Student: What surface does this nanobody cover on its target, a DUF3168 domain-containing protein?

The target sequence is MTIPPPVSPMLAIQGAIRSLLVADAQLQTLGVSVYDYLPENVPYPFIVIGEATEVPANAHDRHGWETVPTLHVWDQYRGFKRVLQIGGRLTALLDHQPLAVPGYDHVVTRFEFAQPLTDPEPPGDIRHLVQRYRVVTAQPV

The starting nanobody is QVQLQESGGGLVQAGGSLRLSCAASGNYLYLYRNGWYRQAPGKEREFVAAISPTGYIKYADSVKGRFTISRDNAKNTVYLQMNSLKPEDTAVYYCASRDSNYWGQGTQVTVSS

Folding the sequences together gives this model.
């Protein structure tokens, strides 16, 4: 009887989120591009899949994980309407929804936190929304 | 959990230079607004410099032309190059991230005349 070694799901979760977002027709209609780095000289709006935190959540005979990715929405628009529209779609896609995480059993994803931010760069029309989601997974035996 | 650690402070004569560093763990600094603040004894903490994720930089009027903020994304570190230091620059310098939601412990800069 052997338990596979622990392998962090962080890369798989970030890839799964990216695949989900790039495939979404509503985000495509809003003209949203998706990156895992902060791009230079690309059109707004866009999403960056940024930093994540992770802790083990092991069961007796299998490895479990709680991974909290951070999603960043960027837009150039006077006001928060468009970043909040995009953020609402992200929550609809992720909160209490299945997520196909290759190599892992997905247990649940929960919306955890959102914070709108402004960037003081003139003329003051850059908007930044930060969202966090808690993703619970288990390693297969 | 975001943690910020300043370094590079010390004692320097007026006209000299120091370079402060702020290294972070628990987040990617370049995705947030980062800045430097300072507090002299008996005074309120004041803004010194900030760099936004898009690269926009702002300085307090009292340090313009003498201080330069920069970052190294690979090292997850923000710097403050301080030139032409004056006794009035004496303070504890703090690194801040995410619109001042997270602070370092501070590093002492003392400029003797």
């Amino acid at each position: 009887m052997t338990i596979p070694p622990p392998v962090s799901p962080m890369l798989a979760i970030q890839g799964a989120i990216r695949s989900l977002l790039v495939a979404d027709a509503q985000l495509q209609t809003l003209g949203v591009s998706v990156y895992d780095y902060l791009p230079e000289n690309v059109p707004y709006p866009f999403i960056v899949i940024g930093e994540a935190t992770e802790v083990p959540a092991n069961a007796h005979d299998r490895h479990g994980w709680e991974t909290v990715p951070t999603l960043h929405v960027w837009d150039q628009y006077r006001g928060f309407k468009r970043v909040l529209q995009i953020g609402g779609r992200l929550t609809a896609l992720l909160d209490h929804q299945p997520l196909a995480v290759p190599g892992y059993d997905h247990v649940v994803t929960r919306f955890e936190f959102a914070q709108p931010l402004t960037d003081p760069e003139p003329p003051g029309d850059i908007r930044h929304l930060v969202q966090r989601y808690r993703v619970v997974t288990a390693q297969p035996v | 959990q975001v943690q910020l650690q300043e370094s590079g402070g010390g004692l320097v004569q007026a006209g000299g230079s120091l370079r402060l560093s702020c290294a972070a763990s628990g987040n990617y600094l370049y995705l947030y607004r980062n800045g430097w603040y300072r507090q002299a004894p008996g005074k309120e903490r004041e803004f010194v410099a900030a760099i936004s994720p898009t690269g926009y930089i702002k300085y307090a009027d009292s340090v313009k032309g003498r201080f330069t903020i920069s970052r190294d994304n690979a090292k997850n570190t923000v710097y403050l190059q301080m030139n032409s230091l004056k006794p009035e620059d004496t303070a504890v310098y703090y690194c801040a991230s995410r619109d001042s939601n997270y602070w370092g412990q501070g590093t002492q800069v003392t400029v003797s005349s």

Tutor: It covers a face of strands bearing the target's Glu51, His72 and Trp74, and a neighbouring acidic loop running from Thr118 to Gly124. Numbering is sequential along each chain, rather than by an antibody scheme. Every structure and effect on binding here is a computational prediction, not a measurement.

Student: Do Y30Q, Y32H and R33V, together in CDR1, compromise predicted binding?

Tutor: Yes, severely. In the parent sequence, our best design so far, Tyr30 rests on the target's Leu38 and Arg33 on its Pro120. The binder's Tyr32 lies against the target's His72 and Glu51, hydrogen-bonding to the latter. Shorter side chains may not reach these partners, but the variant has no reliable placement, and no single mutation can be blamed.

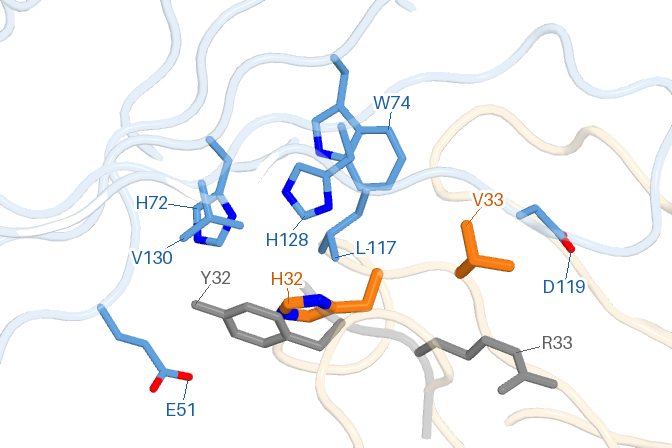
Y32H and R33V near the target's Glu51, His72 and Asp119, with old side chains gray, new ones orange and target residues blue. In every panel, a dashed line is a polar contact in that particular model; the text follows the consensus of the predictions, so the two can differ.

Student: Is the predicted effect of Y30A alone positive, negative or null?

Tutor: Strongly negative. Alanine removes the ring that meets the target's Leu38, and the docking becomes uncertain. This parent sequence may depend on that hydrophobic contact to settle into place.

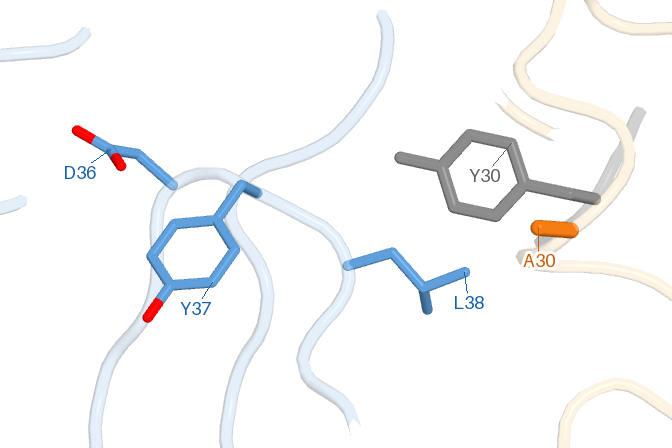
Y30A beside the target's Asp36, Tyr37 and Leu38.

Student: What about S52F and P53A in CDR2, with D99S in CDR3: tighter, looser or the same?

Tutor: Much looser, by prediction, with no dependable pose. In the parent sequence, Ser52 hydrogen-bonds to the target's Asp119, Pro53 sits on its Trp74, and Asp99 grazes its Leu117. Phenylalanine cannot make that bond and alanine offers less surface than proline, so either could contribute.

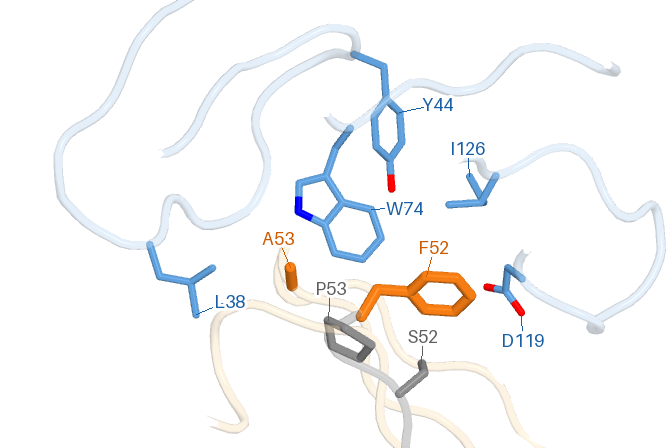
S52F and P53A near the target's Trp74, Asp119 and Ile126.

Student: Choose a label for Y28P: beneficial, detrimental or neutral.

Tutor: Detrimental in the prediction. The binder's Tyr28, in CDR1, covers the target's Gly50 and Glu51. Proline takes away the broad ring and restricts the backbone, either of which might explain why the placement turns unreliable. The parent sequence stays.

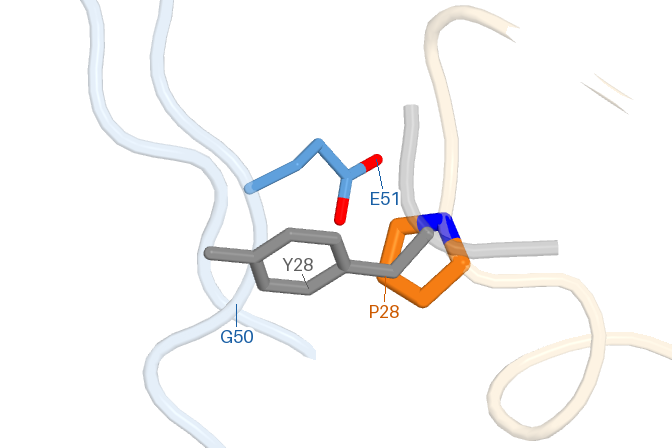
Y28P beside the target's Gly50 and Glu51.

Student: Would I regret ordering S52Y with S100Y, binding-wise?

Tutor: No, predicted binding improves, and this becomes the parent sequence. The binder's Tyr52 keeps serine's hydrogen bond to the target's Asp119, while also lying against that residue and Ile126. In CDR3, Tyr100 reaches the target's Pro120, where serine had no lasting partner.

The pose shifts as well. The binder's Leu31 gains the target's Val48 and Gly50, and its Arg33 forms a salt bridge with Asp119, while its Thr54 and Tyr56 let go of the target's Glu121. Added ring surface plausibly helps, though the two mutations share the credit.

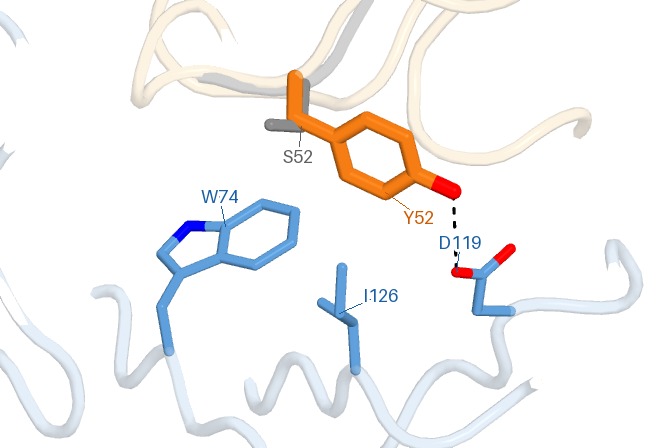
S52Y near the target's Trp74, Asp119 and Ile126, with the old binder laid onto the new pose.

Student: How does predicted affinity change with L31Q, Y52I and K58I?

Tutor: It falls steeply, and no clear pose emerges. The binder's Leu31 nestles against the target's Val48, Gly50 and His72, a patch that probably suits polar glutamine less. In CDR2, Tyr52 hydrogen-bonds to the target's Asp119, while Lys58 salt-bridges to it and bonds to the backbone of Glu121 and Pro122. Isoleucine can supply none of those polar links.

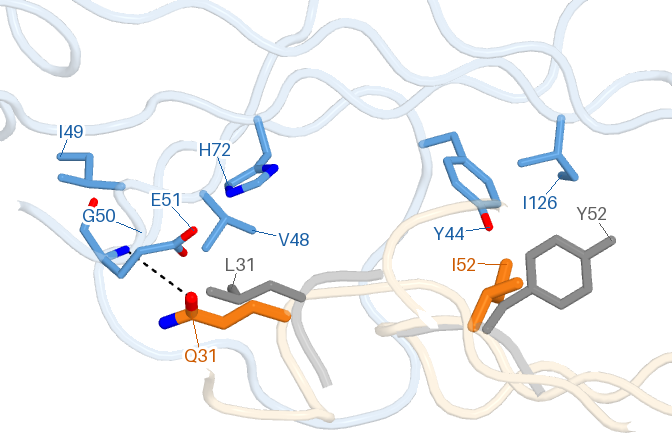
L31Q and Y52I near the target's Val48, Gly50, His72 and Ile126.

Student: Do Y52R and Y100F weaken the modelled binding?

Tutor: Yes, greatly. Arginine might seem a good partner for the target's Asp119, but it replaces a ring that also meets Ile126. Phenylalanine keeps a ring for the target's Pro120 and drops only the hydroxyl. That makes Y52R the likelier cause, though it isn't isolated and the docking is too uncertain to tell.

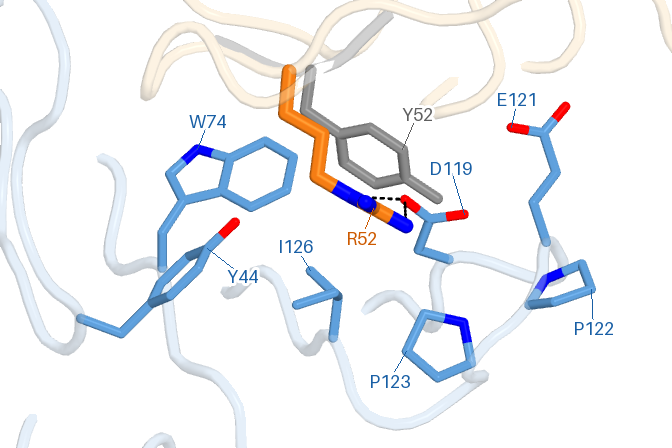
Y52R near the target's Trp74, Asp119, Glu121 and Ile126.

Student: Are Y28P, Y30A and A50S together predicted to be positive, negative or null?

Tutor: Positive, and all three carry forward. The binder's Pro28 touches the target's Glu51, as tyrosine did. Its Tyr30 now only brushes the target's Leu38, so alanine gives up little. Position 50, in CDR2, makes no persistent contact before or after. Elsewhere, the binder's Asp99 gains the target's His128, and its Arg33 sits less snugly against Asp119.

These contacts don't explain the gain. Y28P and Y30A each hurt the starting design, so the shifted pose or the accompanying mutations may have changed their cost.

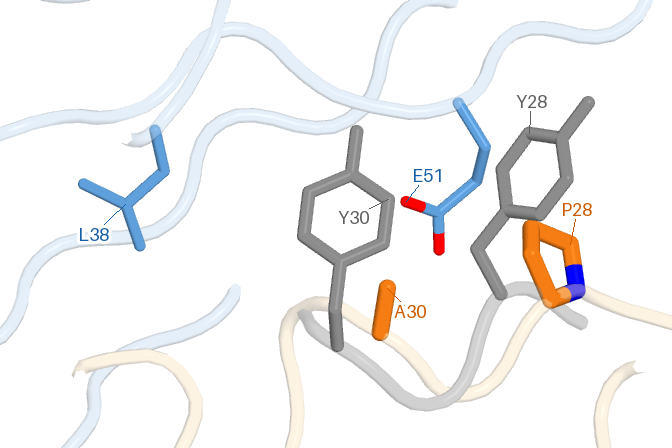
Y28P and Y30A near the target's Leu38 and Glu51.

Student: Give a verdict on P53M with K58Q: tighter, looser or the same?

Tutor: Far looser in the prediction, with no trustworthy placement. Flexible methionine replaces the binder's rigid Pro53 against the target's Trp74. Glutamine can still hydrogen-bond, but lacks the charge that pairs the binder's Lys58 with the target's Asp119. Either loss could matter.

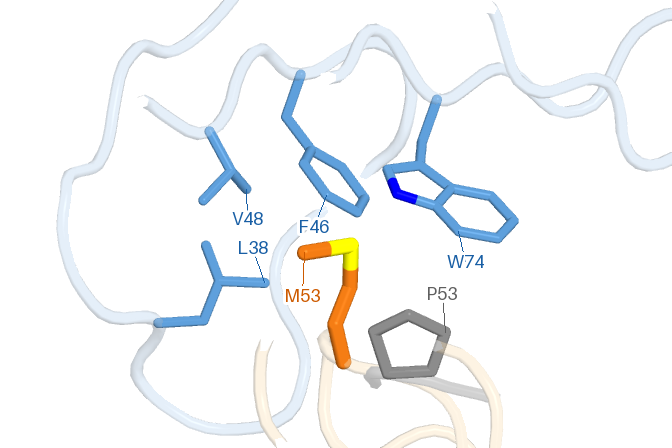
P53M near the target's Phe46, Val48 and Trp74.

Student: Is Y100P beneficial, detrimental or neutral?

Tutor: It is predicted to be beneficial, and joins the parent sequence. Proline only skims the target's Pro120, where tyrosine lay against it. The binder's Arg33 now takes up that contact and salt-bridges to the target's Glu121, and its Arg98 meets Leu117. In exchange, the binder's Leu31 loses the target's Val48 and a backbone hydrogen bond to Trp74, and its Arg33 loses a bond to the backbone of Thr118. Proline may help indirectly, by shaping CDR3 or making room for Arg33.

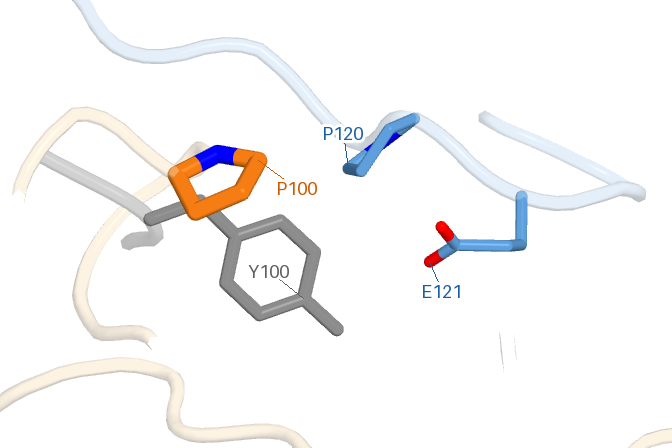
Y100P beside the target's Pro120 and Glu121.

Student: Would I regret ordering Y52F with D99Y?

Tutor: Probably, as predicted binding gets much worse. The binder's Phe52 still meets the target's Trp74, Asp119 and Ile126, but cannot hydrogen-bond to Asp119. Its Asp99 lay along the target's Leu117 and hydrogen-bonded to Thr118, backbone included, whereas Tyr99 touches Pro120 instead. The binder's framework Tyr37 also loses its bond to the target's Glu121. A new salt bridge from the binder's Arg33 to Asp119 apparently cannot compensate.

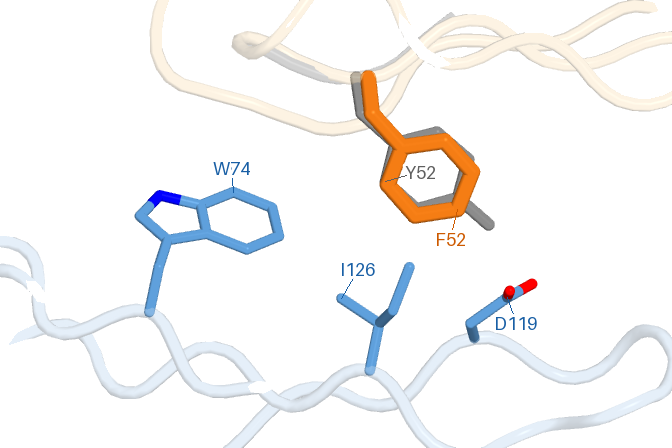
Y52F among the target's Trp74, Asp119 and Ile126.

Student: Describe the change in predicted affinity from P28N, R33Y and Y52F.

Tutor: It drops sharply. The binder's Asn28 stays against the target's Glu51. Its Tyr33 keeps the target's Pro120, but trades the salt bridge to Glu121 for a neutral hydrogen bond. Its Phe52 again lacks the bond to Asp119, and its Tyr32 loses the one to Glu51. Both variants with Y52F fare badly, suggesting that the hydroxyl matters, though neither tests it alone.

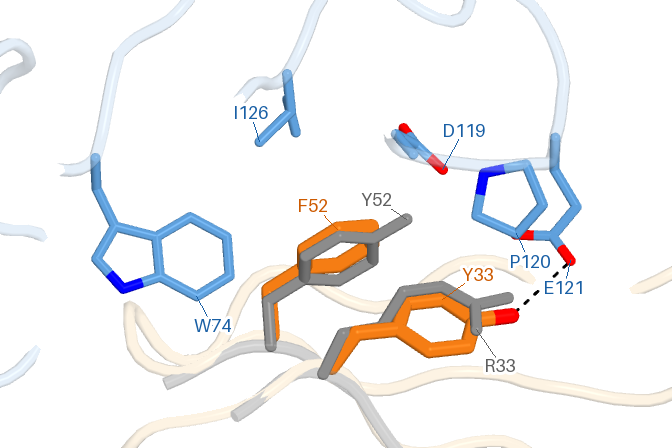
Y52F and R33Y near the target's Trp74, Asp119, Pro120 and Glu121.

Student: Does reverting with Y52S and P100Y compromise predicted binding?

Tutor: Yes, badly. The binder's Ser52 gives up the target's Trp74 and Ile126 and hardly reaches Asp119, while Tyr100 finds no stable partner. The pose shifts, and the binder's Arg33 and Tyr37 both lose their polar links to the target's Glu121. An earlier parent sequence did well with Tyr100, so losing the ring at 52 is the likelier main cause.

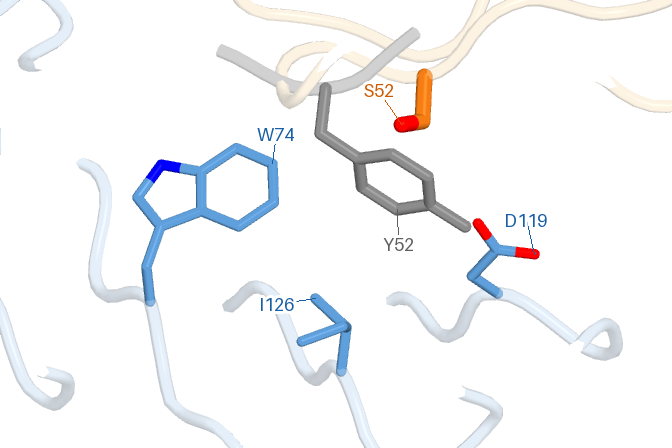
Y52S near the target's Trp74, Asp119 and Ile126.

Student: Is the computed effect of Y56I positive, negative or null?

Tutor: Negative, by a wide margin. In CDR2, isoleucine keeps tyrosine's contact with the target's Ile126 and adds Tyr44. The binder's Thr54 also hydrogen-bonds to Tyr44, and its Tyr52 to the target's Glu121. The contacts don't account for the drop, which shows that adding them need not improve a design.

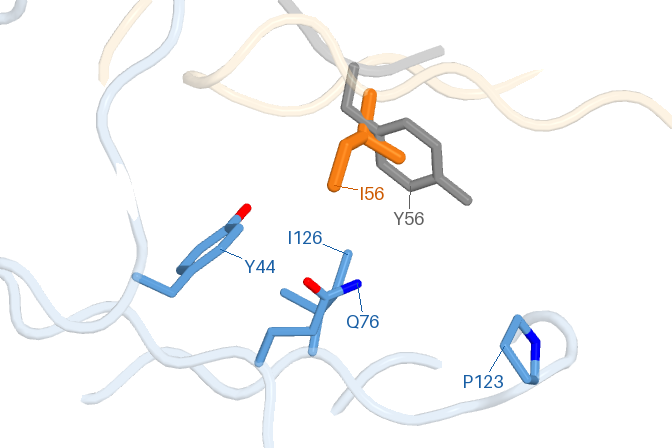
Y56I near the target's Tyr44, Pro123 and Ile126.

Student: And L31V, R98K and D99H: tighter, looser or the same?

Tutor: Much looser, as modelled. The binder's Val31 keeps the target's His72, swaps Gly50 for Val48 and gains a backbone hydrogen bond to Trp74. Its Lys98 stays on the target's Leu117, bonds to Gln115 and avoids arginine's close approach to the like-charged Arg132. Its His99 still touches the target's Leu117 and Thr118, but without hydrogen bonding to Thr118. That loss also occurs with D99Y and may matter, though neither variant isolates it.

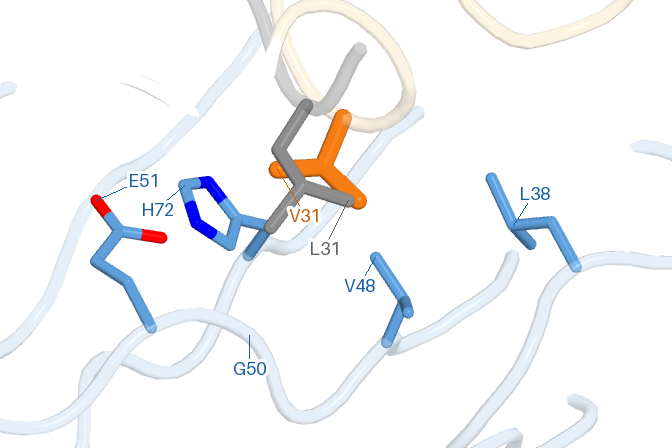
L31V near the target's Val48, Gly50 and His72.

Student: Which design is best overall?

Tutor: The one carrying Y28P, Y30A, A50S, S52Y and S100P. Its predicted binding is far better than the starting design's, and its interface is modelled with confidence.

Its sequence is QVQLQESGGGLVQAGGSLRLSCAASGNPLALYRNGWYRQAPGKEREFVASIYPTGYIKYADSVKGRFTISRDNAKNTVYLQMNSLKPEDTAVYYCASRDPNYWGQGTQVTVSS

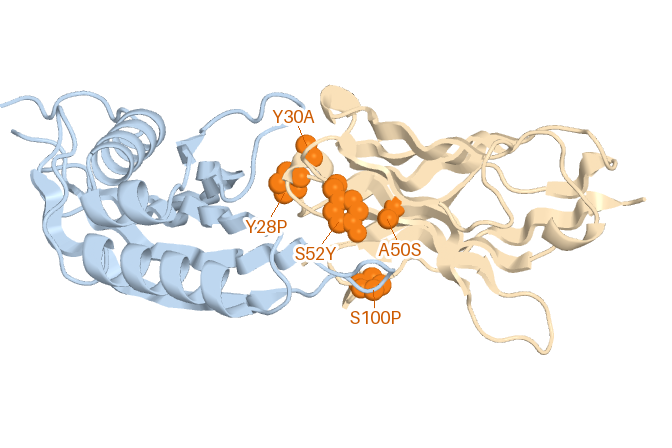
The whole final complex, with the target pale blue, the binder pale orange and side chains that differ from the start as orange spheres.

Student: So what does this target want from a binder?

Tutor: The predictions favor nonpolar cover for the strands and polar partners for the acidic loop. On the strands, the binder's Leu31 covers the target's Gly50 and His72, its Tyr32 bonds to Glu51, and its Pro53 rests on Trp74. Tyrosine at binder position 52 serves both regions, with a ring for Trp74 and Ile126 and a hydroxyl for Asp119.

Along the target's loop, they favor positive charges at binder positions 33 and 58, facing Glu121 and Asp119, and a small hydrogen-bond acceptor, aspartate, at 99 for Thr118. Much of this evidence comes from combined mutations. Single mutations support tyrosine over isoleucine at 56 and proline over tyrosine at 100.

Avoid stripping the ring or hydroxyl from 52, neutralizing 33 or 58, or putting a ring at 99. Trimming the tyrosines at 28 and 30 is disfavored in the starting design yet tolerated later, so judge each mutation against its own parent sequence.